# A nanobody against an E. coli ANR family regulator

A tryptophan on one of the target's helices sits at the centre of this site, with side chains from all three nanobody loops gathered around it. The target is an ANR family transcriptional regulator from Escherichia coli. Every complex described here is a computed model, and every binding outcome is a prediction rather than a measurement.

Target sequence: MVLPETISRDAALMLALETHREKELIYRNIGTDYHALAEYAASLEREQSYRAAYYAWAAALVCARGVNVAWCEARMKYCGFNGGLISRWWIIPRAQCAAQ

Starting nanobody: EVQLLESGGGEVQPGGSLRLSCAASGFTISTNFMSWYRQAPGKQREWVSTIVDDELTFYAESVKGRFTISRDNAKNTLYLQMSSLRAEDTAVYYCAKWRDPRSPSPDSESYIDYWGQGTLVTVKP

Predicted complex (target, then binder):
């Protein structure tokens, strides 16, 4: 599913967990700050779970600042393409880090 | 074995330009994420730039617009083109190879497994 222009951190994280099918155990162990979310996304990318990684990078993007914004966007593009979710032309969700 | 050999450092006036090179052996540069770091005397090593492929480059805010990372895959060589140099750019510059390209950020030093010996860049006051 291609994400809307805006998405909450929690909604994106739930999509990653559902896509990865590890909802209960991982949900309890994943932190909610940028580093925790980006590390989870990177771990999914390392195991080539590209669809789940796409959503996890979107969750990290909500909390990203500075150079990490562009990093998350690049990783989302890579994972979305390799996961069959997007073509080269797509809209990156706009987000801001908010405890929702 | 993996080796990274930096060259191109030297003394330069403020506003000047230099191009640093990093000749890589023991691995293929085009299939790895590569970075430049720098360390000024008495300071912590600082991330400068990362290239993840020929089109995707990332820069520390302090060098953005002045430095360009690139690579020549046929020569297995990484470059850093530096322009508009300032005194604060004075440092030893290190070429770095990533162990694992899947990282939370482009500046995650903990993901580096090999470093070059460095090349000194001095920008005169």
């Amino acid at each position: 599913m291609v994400l809307p222009e805006t998405i909450s951190r929690d909604a994106a994280l739930m999509l990653a967990l559902e896509t990865h099918r590890e909802k209960e155990l991982i949900y309890r162990n994943i932190g909610t700050d940028y580093h925790a979310l980006a590390e989870y996304a990177a771990s999914l990318e390392r195991e080539q779970s590209y669809r789940a990684a796409y959503y996890a990078w979107a969750a990290a993007l909500v909390c990203a600042r500075g150079v990490n914004v562009a990093w998350c966007e690049a990783r989302m593009k890579y994972c979305g393409f390799n996961g069959g979710l997007i073509s080269r032309w797509w809209i990156i969700p706009r987000a801001q880090c908010a405890a929702q | 074995e993996v080796q990274l050999l930096e060259s191109g450092g030297g003394e330069v006036q403020p506003g000047g330009s230099l191009r640093l090179s990093c000749a890589a052996s023991g691995f293929t540069i085009s299939t790895n994420f590569m970075s430049w770091y720098r360390q000024a005397p008495g300071k912590q090593r600082e991330w400068v730039s990362t290239i993840v492929d020929d089109e995707l480059t990332f820069y520390a805010e302090s060098v953005k617009g002045r430095f360009t990372i690139s690579r020549d895959n046929a020569k297995n060589t990484l470059y850093l083109q530096m322009s508009s140099l300032r005194a604060e750019d004075t440092a030893v510059y290190y070429c770095a190879k990533w162990r694992d390209p899947r990282s939370p950020s482009p500046d995650s030093e903990s993901y580096i497994d090999y470093w070059g010996q460095g090349t000194l860049v001095t920008v005169k006051p």

Numbering runs sequentially along each chain, not by an antibody scheme. The central tryptophan is target W71, initially flanked by binder F33 in CDR1, V52 and F58 in CDR2, and W98 and P106 in CDR3. Binder W47, in the framework, rests on target V67, while CDR3 also reaches target Y34, A38, E39, E45 and R46. Each step makes one change to the best design so far.

## 1. S105P

The binder bearing S105P is predicted to fall far short of the starting design. Serine at this CDR3 position only grazes target N68 and W71, yet with proline the binder has no reliable placement. Proline removes both the hydroxyl and the backbone NH and restricts the loop's shape, any of which may matter. The change is dropped.

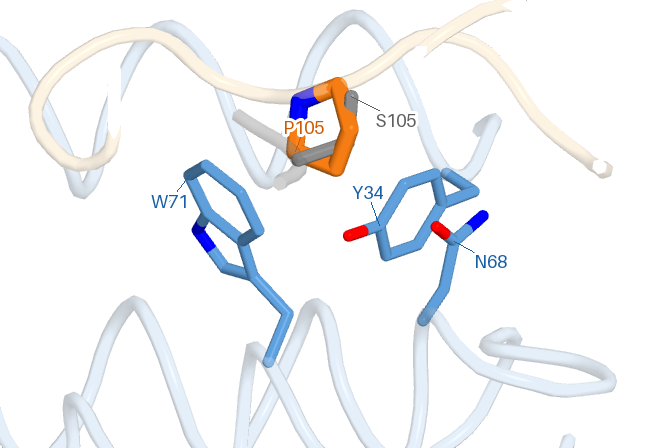
S105P beside target Y34, N68 and W71, with the old side chain gray, the new one orange and target residues blue. The close-ups each come from a single predicted structure, whose polar contacts are dashed; the text counts only contacts that most of the models share.

## 2. P104V

Predicted affinity following P104V decreases relative to the starting design. This CDR3 proline lies against target A38 and makes a backbone hydrogen bond to target Y34, whereas the valine variant cannot be placed with confidence. The ring may hold the backbone in a shape that suits this surface. P104 stays.

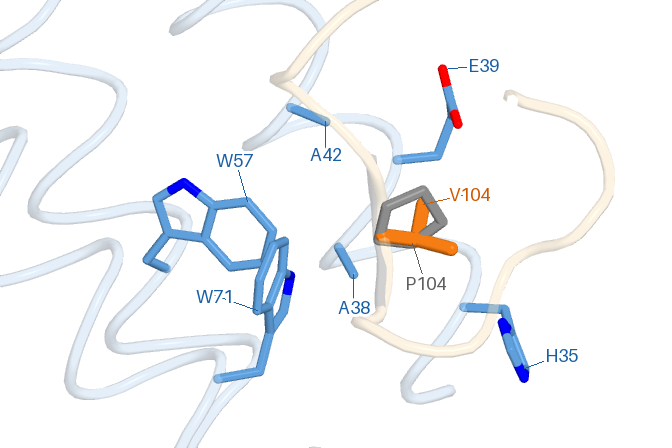
P104V among target H35, A38, E39, A42, W57 and W71.

## 3. W98L

Against the starting design, W98L is predicted to leave binding about the same. The CDR3 tryptophan touches target W71, while the smaller leucine makes no lasting contact with the target. That aromatic pairing therefore appears to contribute little overall. The change is not kept.

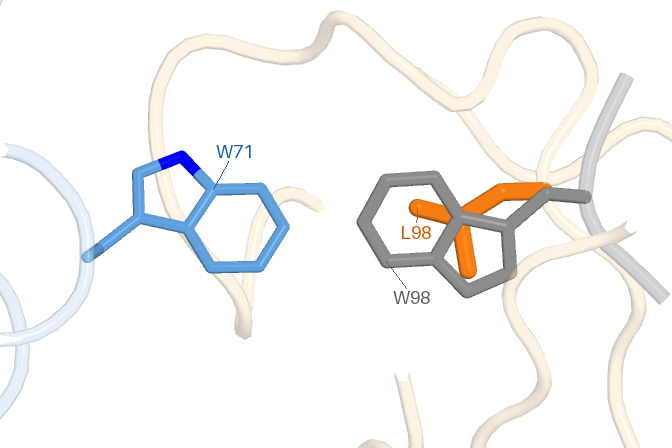
W98L near target W71.

## 4. R102P

Grafting R102P onto the starting design greatly improves its predicted grip on the target. In CDR3, arginine lies along target E45 and R46. Proline keeps the backbone hydrogen bond to R46 and settles against target A42, E45 and W57. Further along the loop, binder P104 gains contact with target E39, and binder S105 forms a hydrogen bond to target N68.

The ring plausibly steadies the loop while fitting a partly nonpolar patch, and removing a positive charge beside target R46 may also help. R102P is carried forward.

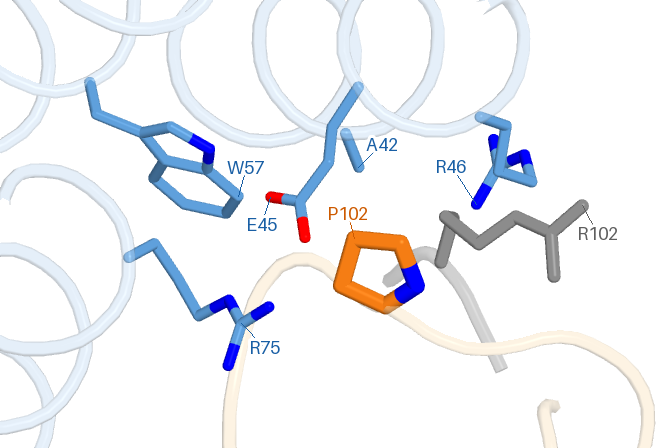
R102P with target A42, E45, R46, W57 and R75.

## 5. S103P

Here S103P raises predicted binding over the best design so far. Serine offers a backbone hydrogen bond to target W71, and proline preserves it while adding nonpolar contact with the same residue. Binder P102 gains target R75 and loses target W57, binder P104 leaves target E39, and binder W98 leaves W71. The new contact and a stiffer CDR3 seem to outweigh those losses. S103P joins R102P.

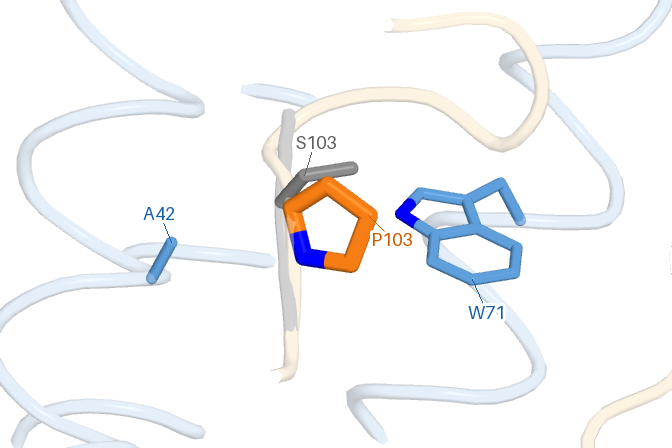
S103P next to target A42 and W71.

## 6. Y59R

The Y59R variant's modelled engagement with the target likely remains steady. Tyrosine and arginine alike only brush target V67 from this CDR2 position. The side chain seems too peripheral for a switch from aromatic to charged to matter, and Y59 is retained.

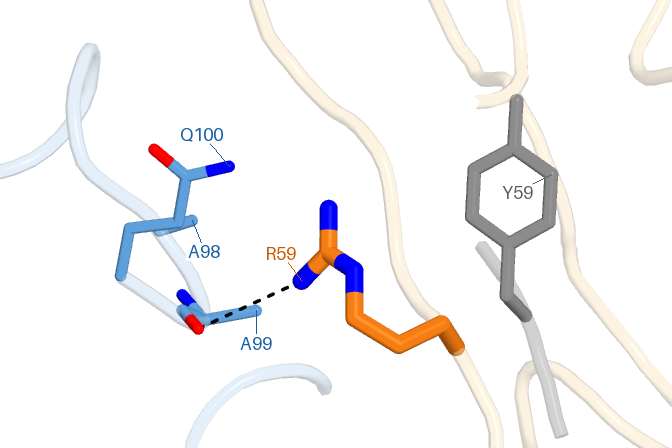
Y59R with target A98, A99 and Q100.

## 7. P104V

The binder bearing P104V, now alongside R102P/S103P, is predicted to underperform the best design so far by a wide margin. Valine keeps the proline's backbone hydrogen bonds to target Y34 and W71 and extends its contact from target A38 to H35 and E39 as well. However, binder F58 loses target V67, and binder S105 loses its hydrogen bond to target N68.

As in step 2, the ring may be setting the loop's geometry, and broader local contact does not appear to repay the disturbance elsewhere. P104 stays.

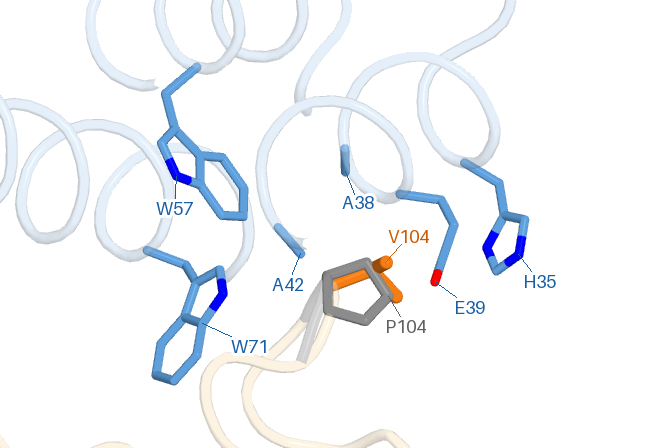
P104V surrounded by target H35, A38, E39, A42, W57 and W71.

## 8. W98D

Following W98D, predicted affinity increases over the best design so far. By now the tryptophan has no persistent target contact, and aspartate makes none either, although binder D100 gains contact with target R46. Direct contacts at position 98 do not explain the result. Since leucine was neutral in an earlier background, the small acidic side chain may act indirectly, through CDR3 shape or charge. W98D is carried forward with both prolines.

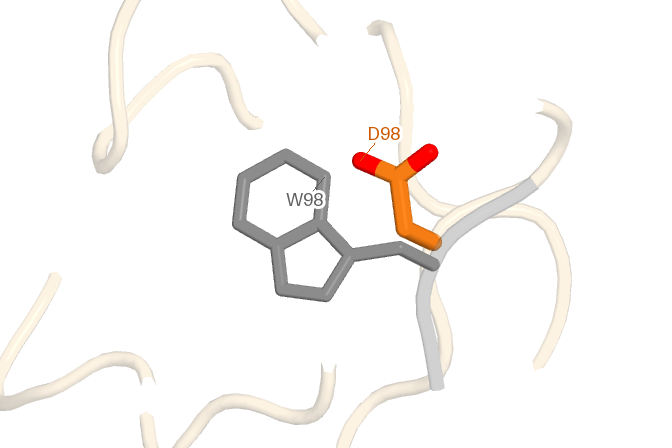
W98D, with no target residue close enough to be drawn.

## 9. P106E

Against the best design so far, P106E is predicted to make a far poorer binder. This CDR3 proline covers target V67 and W71, and the glutamate variant finds no dependable binding arrangement. A carboxylate is costly to shield from water, so it probably suits this nonpolar patch badly. The change is dropped.

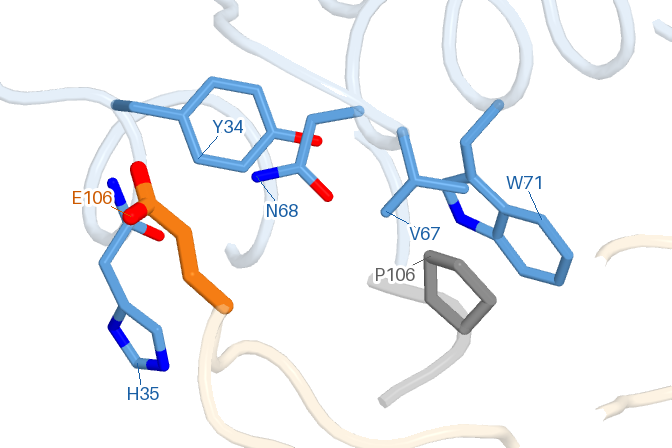
P106E laid onto the earlier design's pose, near target Y34, H35, V67, N68 and W71.

## 10. F58R

Introducing F58R into the best design so far sharply loosens its predicted grip. The CDR2 phenylalanine spans target V67, A70 and W71, while with arginine the complex becomes uncertain. A flexible, charged side chain is presumably a poor substitute for a flat ring on this hydrophobic face of the helix. F58 stays.

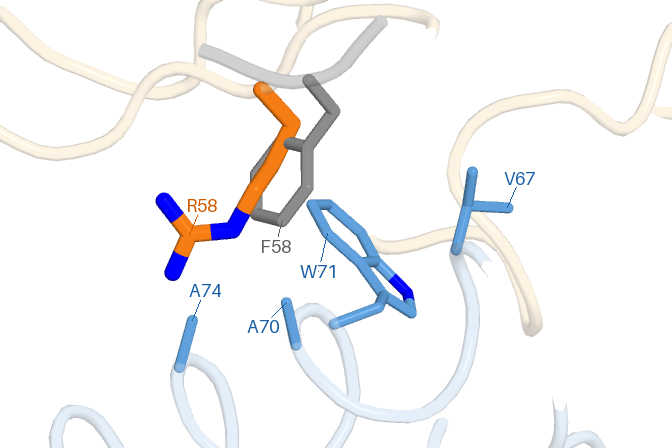
F58R facing target V67, A70, W71 and A74.

## 11. F58W

Here F58W lowers predicted binding severely. In place of phenylalanine's fit against target V67, A70 and W71, the variant has no well-defined bound position. Tryptophan is aromatic too, so that property alone seems insufficient. Taken with the arginine result, this suggests a space matched to phenylalanine's size and shape, and F58 is again retained.

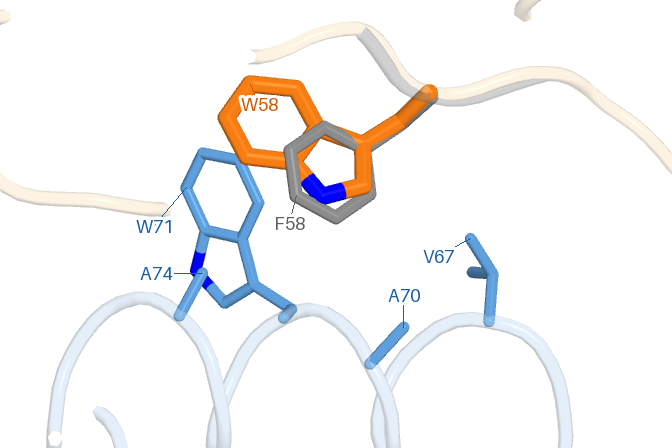
F58W laid onto the earlier design's pose, by target V67, A70, W71 and A74.

## 12. V52W

The V52W variant's engagement with the target is expected to fade relative to the best design so far. Valine in CDR2 sits directly against target W71, whereas tryptophan reaches target R75 and Y78 instead. The larger ring probably cannot fit the space beside W71, and its new partners do not appear to compensate. The change is discarded.

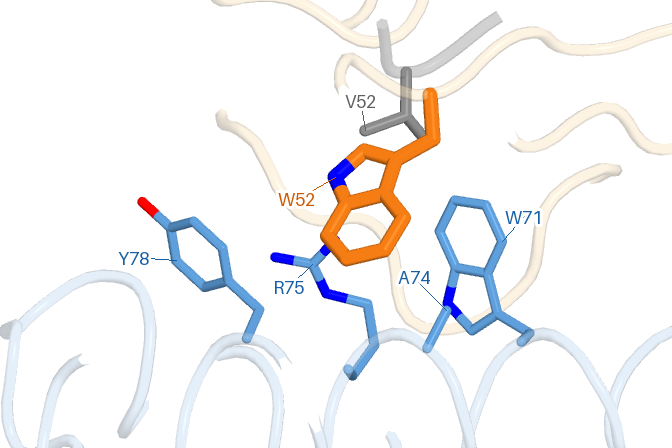
V52W with target W71, A74, R75 and Y78.

## 13. S105I

The binder bearing S105I is predicted to perform far below the best design so far. Serine now makes a hydrogen bond to target N68, and the isoleucine variant yields no trustworthy complex. Isoleucine is bulkier and has no hydroxyl. Because proline also fared badly, before that bond appeared, small size and backbone shape may count as much as the bond itself. S105 stays.

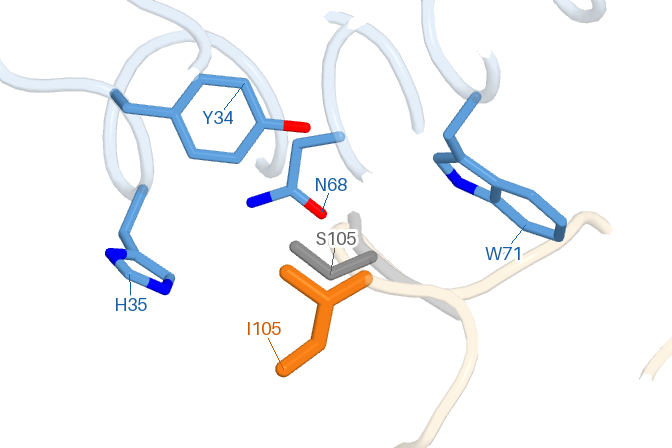
S105I beside target Y34, H35, N68 and W71.

## 14. V52T

Predicted affinity following V52T is maintained at about the level of the best design so far. Threonine has nearly the same branched shape as valine and likewise rests against target W71. Set beside the tryptophan result, this suggests that size matters more here than strict hydrophobicity. With no clear gain, valine is kept.

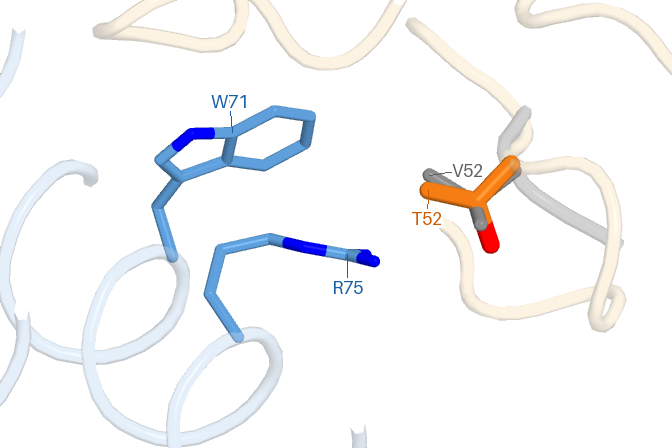
V52T next to target W71 and R75.

## 15. Y111W

Against the best design so far, Y111W is predicted to leave a poorer binder. The CDR3 tyrosine makes a hydrogen bond to target E39, which tryptophan exchanges for surface contact with target E39 and R46. A larger, mostly nonpolar ring may sit awkwardly against these charged residues. The change is dropped.

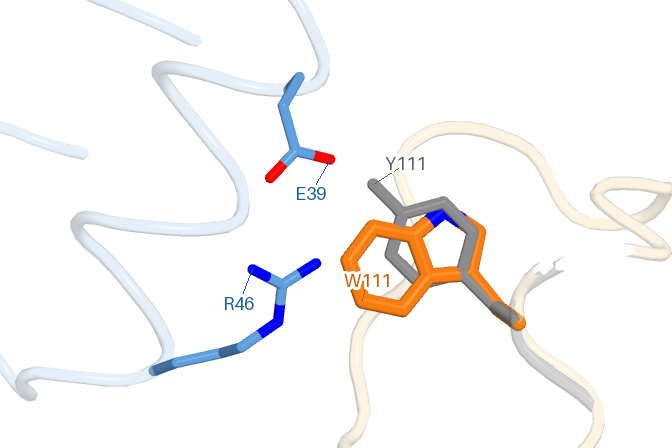
Y111W near target E39 and R46.

## 16. Y111N

Grafting Y111N onto the best design so far leaves its predicted grip essentially unchanged. Asparagine also gives up the hydrogen bond to target E39 and only skims target R46. That bond therefore looks dispensable, which points to added bulk as the likelier problem with tryptophan. Y111 remains.

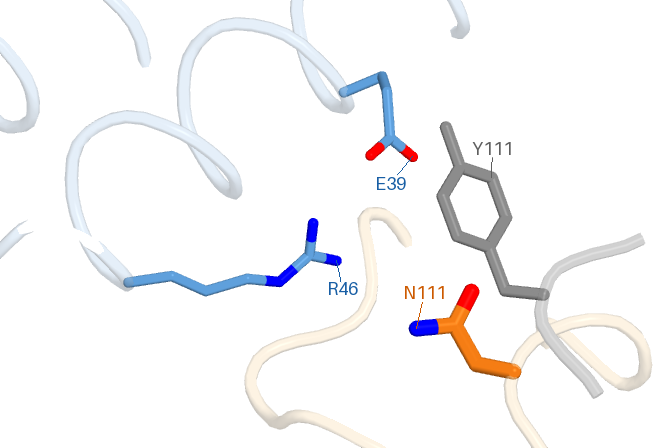
Y111N near target E39 and R46.

## 17. P106V

Here P106V keeps predicted binding steady. Valine covers target V67 and W71 as proline does and adds a backbone hydrogen bond to target N68. Binder D107 replaces binder S105 as a hydrogen-bond partner of N68, and binder P104 loses its backbone bond to W71. Compared with glutamate, valine suggests that this position needs a compact nonpolar side chain more than it needs the ring. The change is not adopted.

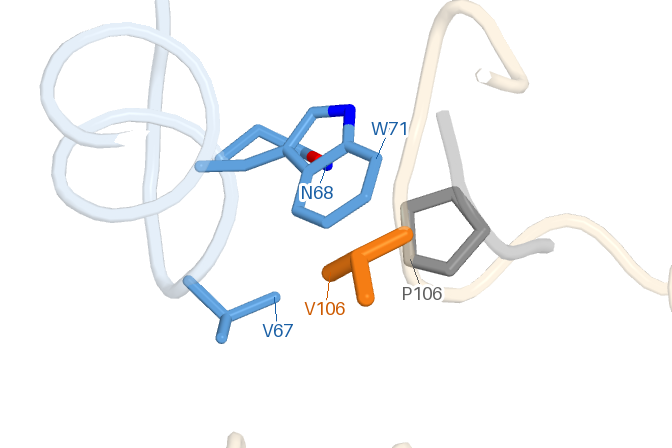
P106V with target V67, N68 and W71.

## The resulting design

The best design overall is W98D/R102P/S103P. It is predicted to bind far better than the starting nanobody, and its interface is modelled with confidence.

Final sequence: EVQLLESGGGEVQPGGSLRLSCAASGFTISTNFMSWYRQAPGKQREWVSTIVDDELTFYAESVKGRFTISRDNAKNTLYLQMSSLRAEDTAVYYCAKDRDPPPPSPDSESYIDYWGQGTLVTVKP

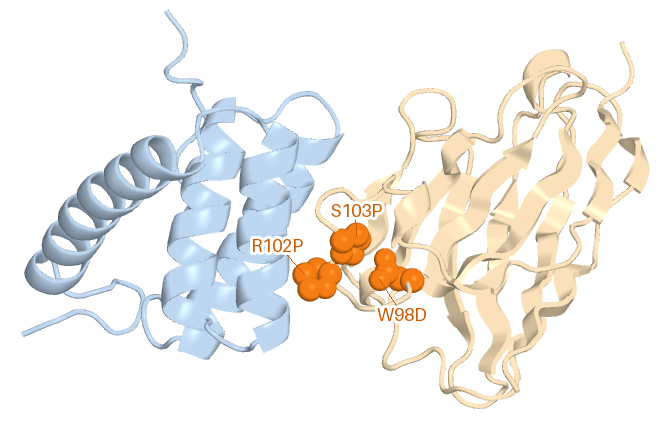
The whole final complex, with the target pale blue, the binder pale orange and the W98D/R102P/S103P side chains as orange spheres.

## What this target wants from a binder

The predictions favor a close-fitting, largely nonpolar cover over target V67, A70 and W71. Binder position 58 does best with phenylalanine, position 52 with a small branched residue such as valine or threonine, and position 106 with proline or valine. Binder F33, W47 and L56 complete this surface against target W71, V67 and A74 respectively, though their importance is untested.

In CDR3, the predictions favor prolines at 102, 103 and 104, whose backbone makes hydrogen bonds to target R46, W71 and Y34, followed by serine at 105 beside target N68. Aspartate is favored at binder 98, apparently indirectly, while 59 tolerates arginine and 111 tolerates asparagine.

The changes to avoid in the binder, by these predictions, are arginine at 58 or glutamate at 106 on the hydrophobic patch, tryptophan at 52, 58 or 111, valine at 104, and proline or isoleucine at 105.